Reshaping a helical minibinder against a DUF4468 domain-containing protein

This site on a DUF4468 domain-containing protein poses an awkward chemical problem. It is mostly loop, with serines, asparagines and charged groups scattered among a few aromatic and aliphatic side chains. A binder must cover the greasy patches while compensating polar groups for the water they lose.

Target sequence: MKKLLLFLTLSTIFVNAQSFKLSPDGIINEKDTAKNYIVLDFADKSQAELFKATRMYLQKQFNSPDNVISIVDNDQIVVNAVAKYAVSNLDYTYQDIYTFKDGKIKYQPTIKYLQTNSNYSSSKLPYRGFDGIYNDNGQLNRENLKEPLEKYLNSKLTQIKTGIQKELTDNNF

Starting binder, a 75-residue minibinder: DDEEELEELEEAIERALDIILFLLDSIKRIIQRGGRRTPAEQQALERRIAEARLVVAELIRLIQAYQQVQQQAQQ

In silico complex, binder last:
Amino acid sequence: MKKLLLFLTLSTIFVNAQSFKLSPDGIINEKDTAKNYIVLDFADKSQAELFKATRMYLQKQFNSPDNVISIVDNDQIVVNAVAKYAVSNLDYTYQDIYTFKDGKIKYQPTIKYLQTNSNYSSSKLPYRGFDGIYNDNGQLNRENLKEPLEKYLNSKLTQIKTGIQKELTDNNF
Amino acid sequence: DDEEELEELEEAIERALDIILFLLDSIKRIIQRGGRRTPAEQQALERRIAEARLVVAELIRLIQAYQQVQQQAQQ
């Protein structure tokens, strides 16, 4: 009985892990490929608490937060930003959307393009196109970028979860 | 100091190398796609070649700077 309960508990942990992967049409949920988002669960937290904690976390991530963060009431935060050297020393230009409900944050990342960043090179790599991550036929074109980009996205997802949780904890004094 | 400068130069060298690899891979894929290139594809090809040439020159200067600082640090 005790060994069976422990085994079921460990199995539940593996089944509940969420991650992103790439598809020809964009970033998708690995566990539900019809979705381009992941839902983060925060039991017993209101929409307003989650909005505040997320805003505080995001404001700490940027030198000029007002330039990259847009707010739509307490319902949504939109980030349009660049992460320098984030993927194989390419800049990652993106839009992240956070949507809030009681107990939940919907997190939707979108890649705009990768870009070289030096004094002599600023070439953009689109997600899809003749020289994109995927070609016009939806085939993986830049196979050497798939794994680094997926690793970056999933590392960032973990940082976001941890960072929001920390803001929620620090503000309950 | 010399150790901090060497670390900064190593990072710059690595970034230049990764940018060169990206540009060369892009050039190769545009050429290998085959068929008649559109004006946009031709412009992208020419731009990436021009950028690759300049970044290679930058890499050479960075390597020379690294060697000079390394030699100074051994004195």
């Amino acid at each position: 009985m005790k060994k069976l309960l422990l085994f079921l508990t460990l199995s539940t942990i593996f089944v509940n892990a969420q991650s992103f992967k790439l598809s020809p049409d964009g970033i998708i949920n690995e566990k539900d490929t019809a979705k381009n988002y992941i839902v983060l669960d925060f039991a017993d937290k209101s929409q307003a608490e989650l909005f505040k904690a997320t805003r505080m976390y995001l404001q700490k991530q940027f030198n000029s937060p007002d330039n990259v963060i847009s707010i739509v009431d307490n319902d949504q935060i939109v980030v349009n930003a660049v992460a320098k050297y984030a993927v194989s020393n390419l800049d990652y230009t993106y839009q992240d959307i956070y949507t809030f409900k009681d107990g939940k944050i919907k997190y939707q990342p979108t890649i705009k393009y990768l870009q070289t960043n030096s004094n002599y090179s600023s070439s953009k790599l689109p997600y899809r196109g003749f020289d994109g991550i995927y070609n016009d036929n939806g085939q993986l074109n830049r196979e050497n970028l798939k794994e680094p980009l997926e690793k970056y996205l999933n590392s960032k997802l973990t940082q976001i979860k941890t960072g929001i949780q920390k803001e929620l904890t620090d503000n309950n004094f | 100091d010399d150790e901090e400068e060497l670390e900064e130069l190593e990072e710059a060298i690595e970034r230049a190398l990764d940018i060169i690899l990206f540009l060369l891979d892009s050039i190769k894929r545009i050429i290998q796609r085959g068929g008649r290139r559109t004006p946009a594809e031709q412009q992208a090809l020419e731009r990436r070649i021009a950028e690759a040439r300049l970044v290679v020159a930058e890499l050479i200067r960075l390597i020379q700077a690294y060697q000079q600082v390394q030699q100074q640090a051994q004195q």

All structures and effects here were computed, with a predicted interface score rather than an experiment deciding each outcome. Each variant was built on the working design, the best so far, and compared with it.

The first variant, E51R, changed a glutamate in the binder's second helix that hydrogen-bonded to target S121 and S123. It was predicted to be very harmful, and the model could no longer place the binder with confidence. A carboxylate accepts hydrogen bonds from serine hydroxyls, and the longer, positive arginine, a donor, probably could not take over that role.

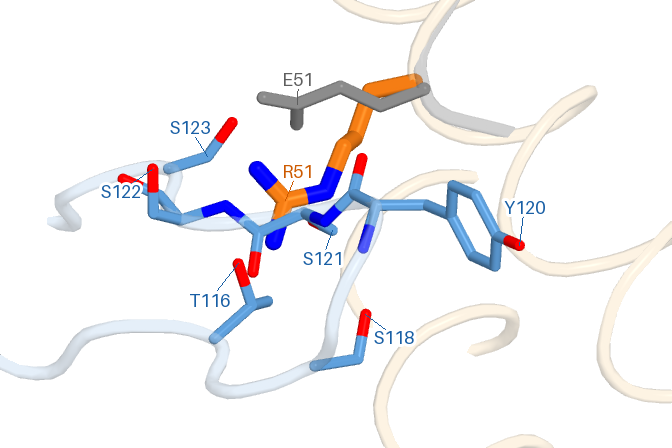
E51R laid onto the starting pose near target T116, S118 and Y120 to S123, with the old side chain gray, the new one orange and target residues blue. Dashes in these pictures mark polar contacts in a single prediction; only those that persist from model to model count as bonds in the text.

L23I altered a first-helix leucine that only grazed target S121 and S123. It scored below the working design. The isoleucine still brushed S121, but binder R47 and R48 lost hydrogen bonds to target S122 and the K124 backbone. Branching near the backbone may have disturbed how the helices sat together.

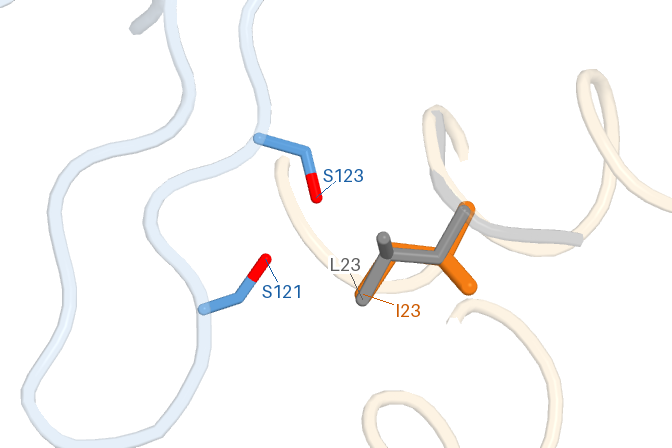
L23I beside target S121 and S123.

E41L replaced a second-helix glutamate resting against target F130. The change was predicted to be harmless but no real help. Leucine lay against the same ring while nearby contacts shifted, suggesting that a greasier side chain had little to add. The glutamate stayed.

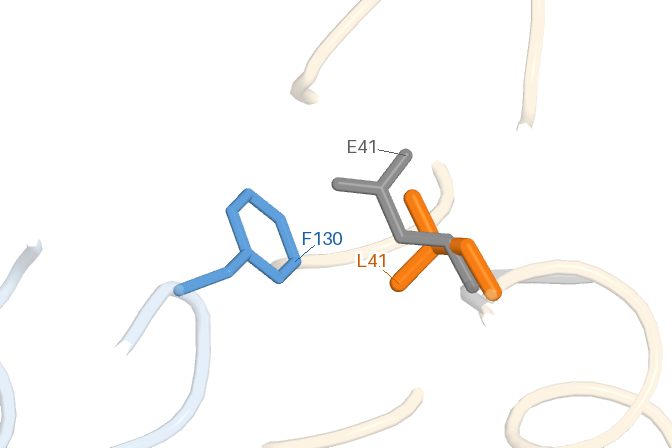
E41L beside target F130.

R29F/E51S changed the serine-binding glutamate and a first-helix arginine that hydrogen-bonded to the target's N141 backbone, close to the like charge of target R142. This variant was inferior by the score and had no reliable pose. Phenylalanine cannot make that hydrogen bond and serine has little reach, so either could have been responsible.

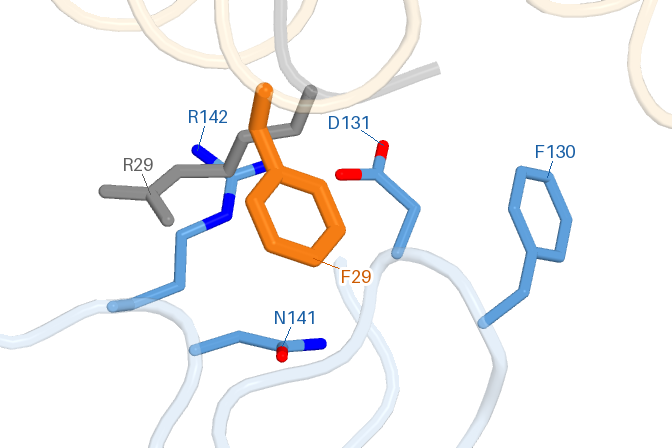
R29F near target F130, D131, N141 and R142.

I30V/E51Q shortened a first-helix isoleucine touching target F130 and turned the glutamate facing the serines into an amide. Predicted binding was far weaker, again without a trustworthy pose. Since glutamine keeps roughly glutamate's shape, the charge may matter, although the valine was not tested separately.

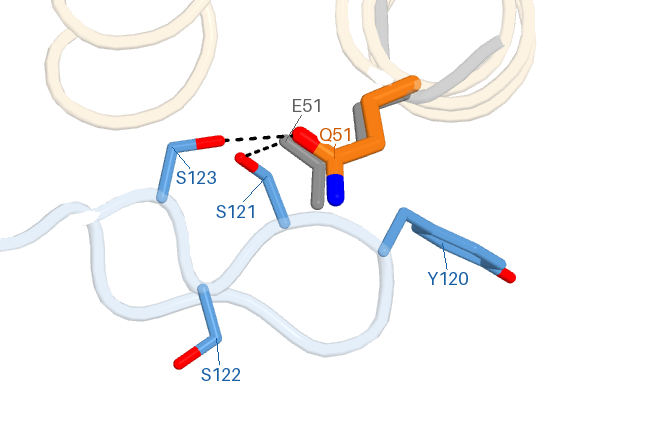
E51Q near target Y120, S121, S122 and S123.

R47N/R48Y replaced neighboring arginines in the second helix. R47 had hydrogen-bonded to target S122, while R48 bonded to the target's K124 backbone and formed a salt bridge with D131. The pair was predicted to be helpful and entered the working design. N47 scarcely reached the target, but Y48 lay against S123 and D131 and hydrogen-bonded to the latter. Binder E51 also gained bonds to target T116 and the S123 backbone. A ring with a polar tip may suit this spot, though the two replacements share the credit.

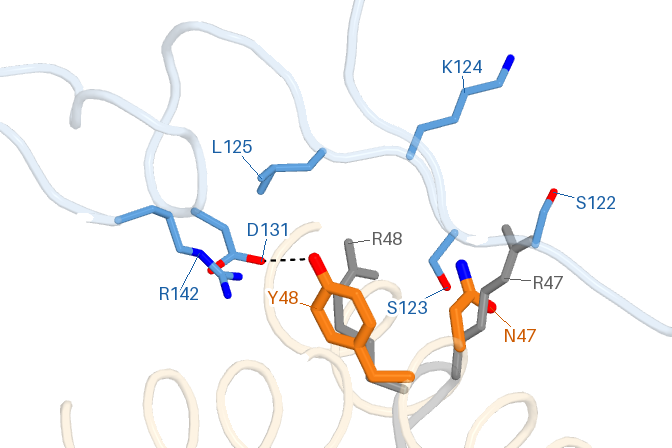
R47N/R48Y near target S122 to L125, D131 and R142.

R15Q removed the charge from a first-helix residue lying against target Y85 and N89. It scored about level with the working design and was not kept. Glutamine touched the same residues, so the contact probably did not depend on charge.

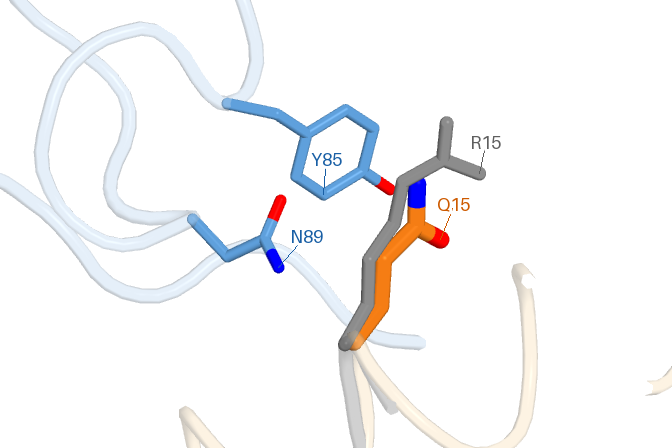
R15Q beside target Y85 and N89.

N47Q/E51F lengthened the asparagine that skimmed target S123 and replaced the glutamate now bonded to target T116 and S123. The result fell far below the working design in score. Q47 made no lasting contact, and F51 covered S121 through S123 without hydrogen-bonding to them. Covering those hydroxyls without offering a partner was the likely cost.

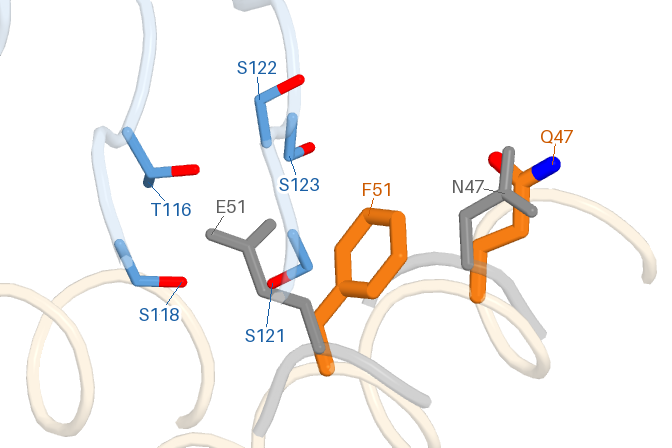
N47Q/E51F near target T116, S118 and S121 to S123.

E41L/E51R combined replacements at the glutamate on target F130 and the one bonded to T116 and S123. It was predicted to bind much more weakly, and no dependable pose emerged. Their earlier separate tests pointed to the arginine as the probable cause.

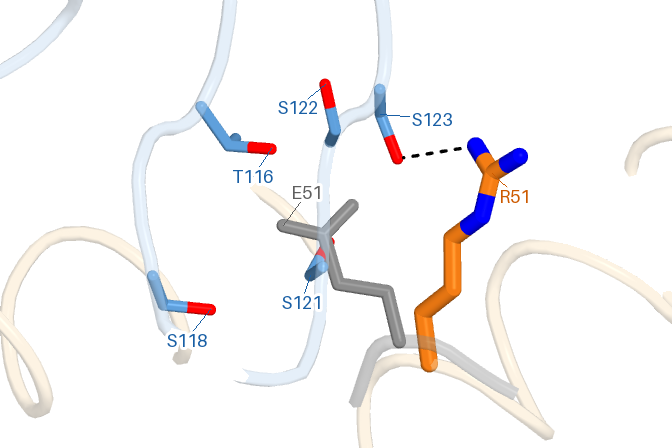
E51R near target T116, S118 and S121 to S123.

E41P/E58I changed the F130 contact along with a second-helix glutamate that hydrogen-bonded to target N119 and leaned on Y120. It was predicted to be harmful. Both new residues kept the aromatic contacts, but the N119 bond disappeared, as did binder F22's contact with target R142. Lost polar bonding or proline's strain on the helix could explain the decline.

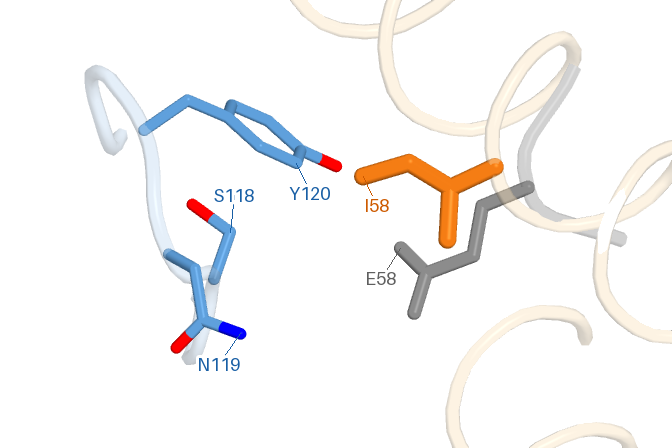
E58I near target S118, N119 and Y120.

Y48R/E51A exchanged the tyrosine bonded to target D131 and the glutamate bonded to T116 and S123. By the score it was greatly inferior. R48 recovered its salt bridge to D131 and its K124 backbone bond, while A51 hardly reached the serine loop. The restored arginine contacts apparently could not make up for the missing tyrosine and carboxylate.

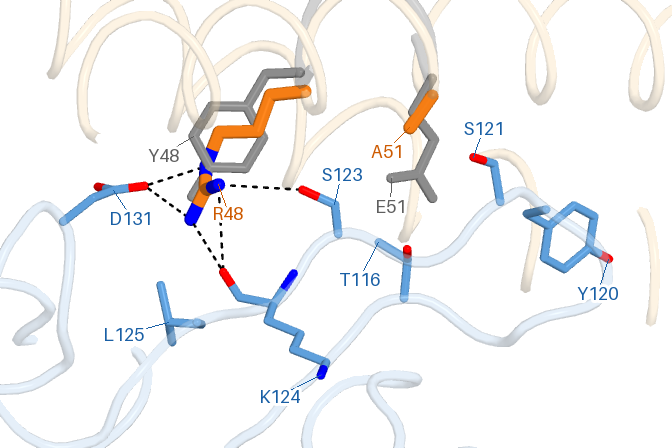
Y48R/E51A near target T116, Y120, S121, S123 to L125 and D131.

E41K/Y48F reversed the charge beside target F130 and removed the hydroxyl that bonded to target D131. Predicted binding was weaker. K41 still touched F130, whereas F48 kept S123 but lost D131. This suggested a role for the hydroxyl, although the lysine may also have contributed.

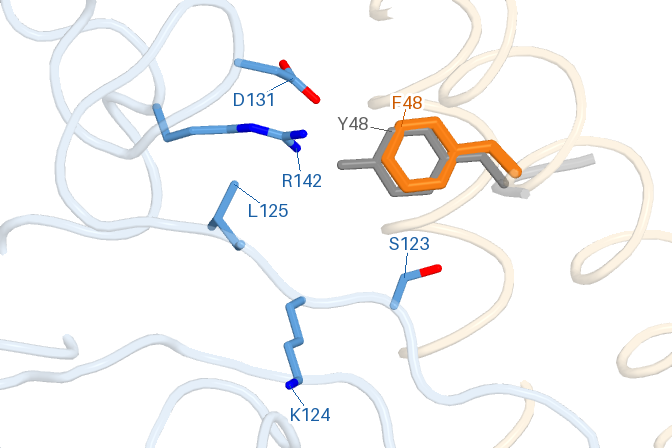
Y48F near target S123 to L125, D131 and R142.

F22Y/R29K made conservative changes in the first helix. F22 had nestled against target L90, T116, L125 and R142, and R29 had bonded to N141 while sitting near R142. The variant scored above the working design and replaced it. Y22 retained the L90, T116 and L125 contacts. K29 kept the N141 backbone bond and added a salt bridge to target E143, and binder R33 paired with target D131. Better charge pairing was a plausible reason, but neither replacement was tested alone.

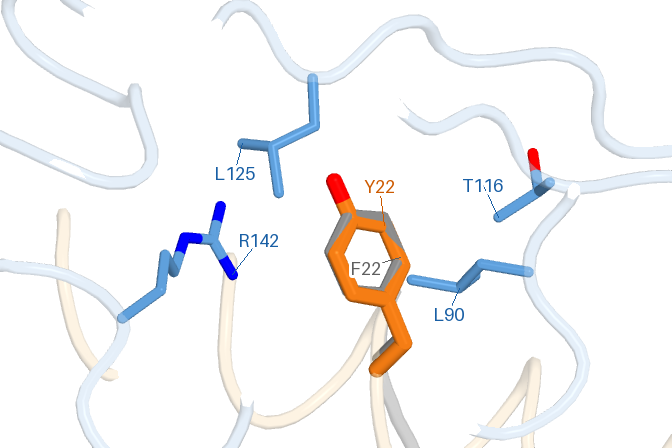
F22Y near target L90, T116, L125 and R142.

L54G removed a second-helix side chain that rested on target Y120. It was predicted to bind more tightly and was carried forward. Glycine made only glancing contact with Y120, and the salt bridge from binder R33 was lost, so the contacts did not explain the gain.

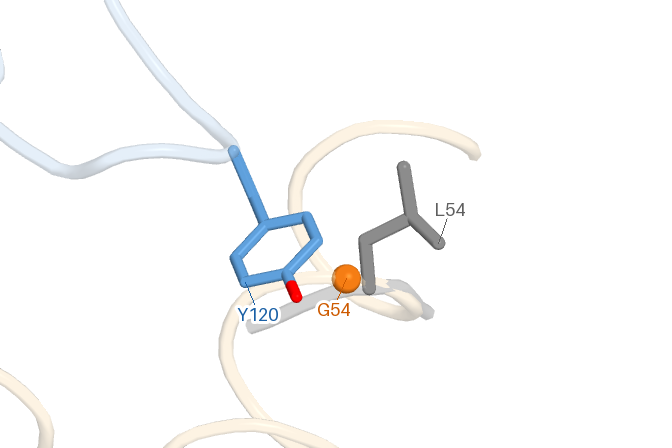
L54G beside target Y120.

I19V/E51R trimmed a first-helix isoleucine touching target T116 and replaced the glutamate bonded to target S121 and S123. It was predicted to be severely harmful, leaving the binder's placement uncertain. That matched the other variants with R51 and revealed little about the valine.

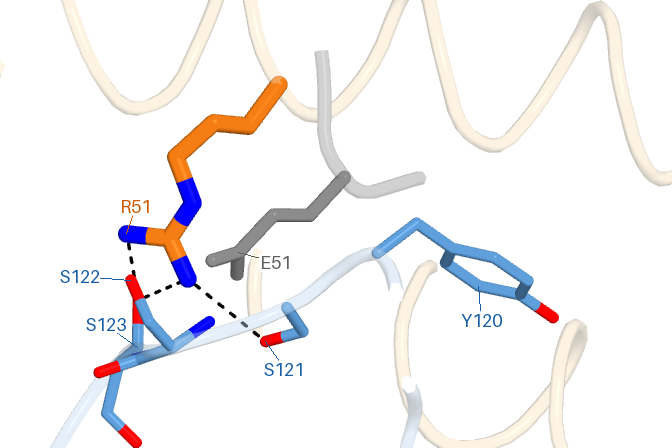
E51R near target Y120, S121, S122 and S123.

The best design overall carried F22Y/R29K/R47N/R48Y/L54G. It scored far above the start and had a confidently predicted interface.

Final binder: DDEEELEELEEAIERALDIILYLLDSIKKIIQRGGRRTPAEQQALENYIAEARGVVAELIRLIQAYQQVQQQAQQ

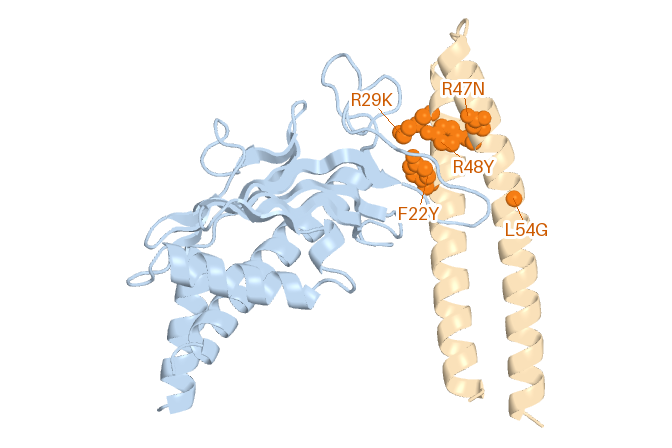
The final complex, with the target pale blue, the binder pale orange and side chains that differ from the start as orange spheres.

The predictions favored, above all, a glutamate at binder position 51 to hydrogen-bond with target S121 and S123. Every variant lacking it scored lower, though only arginine was tested alone. They also favored a tyrosine at 48 bonding to target D131, an aromatic ring at 22 against target L90, T116 and L125, and a lysine at 29 reaching the target's N141 backbone and E143, with support for each coming from paired replacements. Binder D18 and D25 supplied further polar links to target N89 and R142, but were never varied.

Elsewhere, glutamine at binder position 15 and leucine at 41 were tolerated without benefit, and glycine was preferred to leucine at 54, where V55 and E58 still covered target Y120. The predictions argued against isoleucine at 23, against the pairing of proline at 41 with isoleucine at 58, and most strongly against leaving the target's serine loop without its carboxylate partner.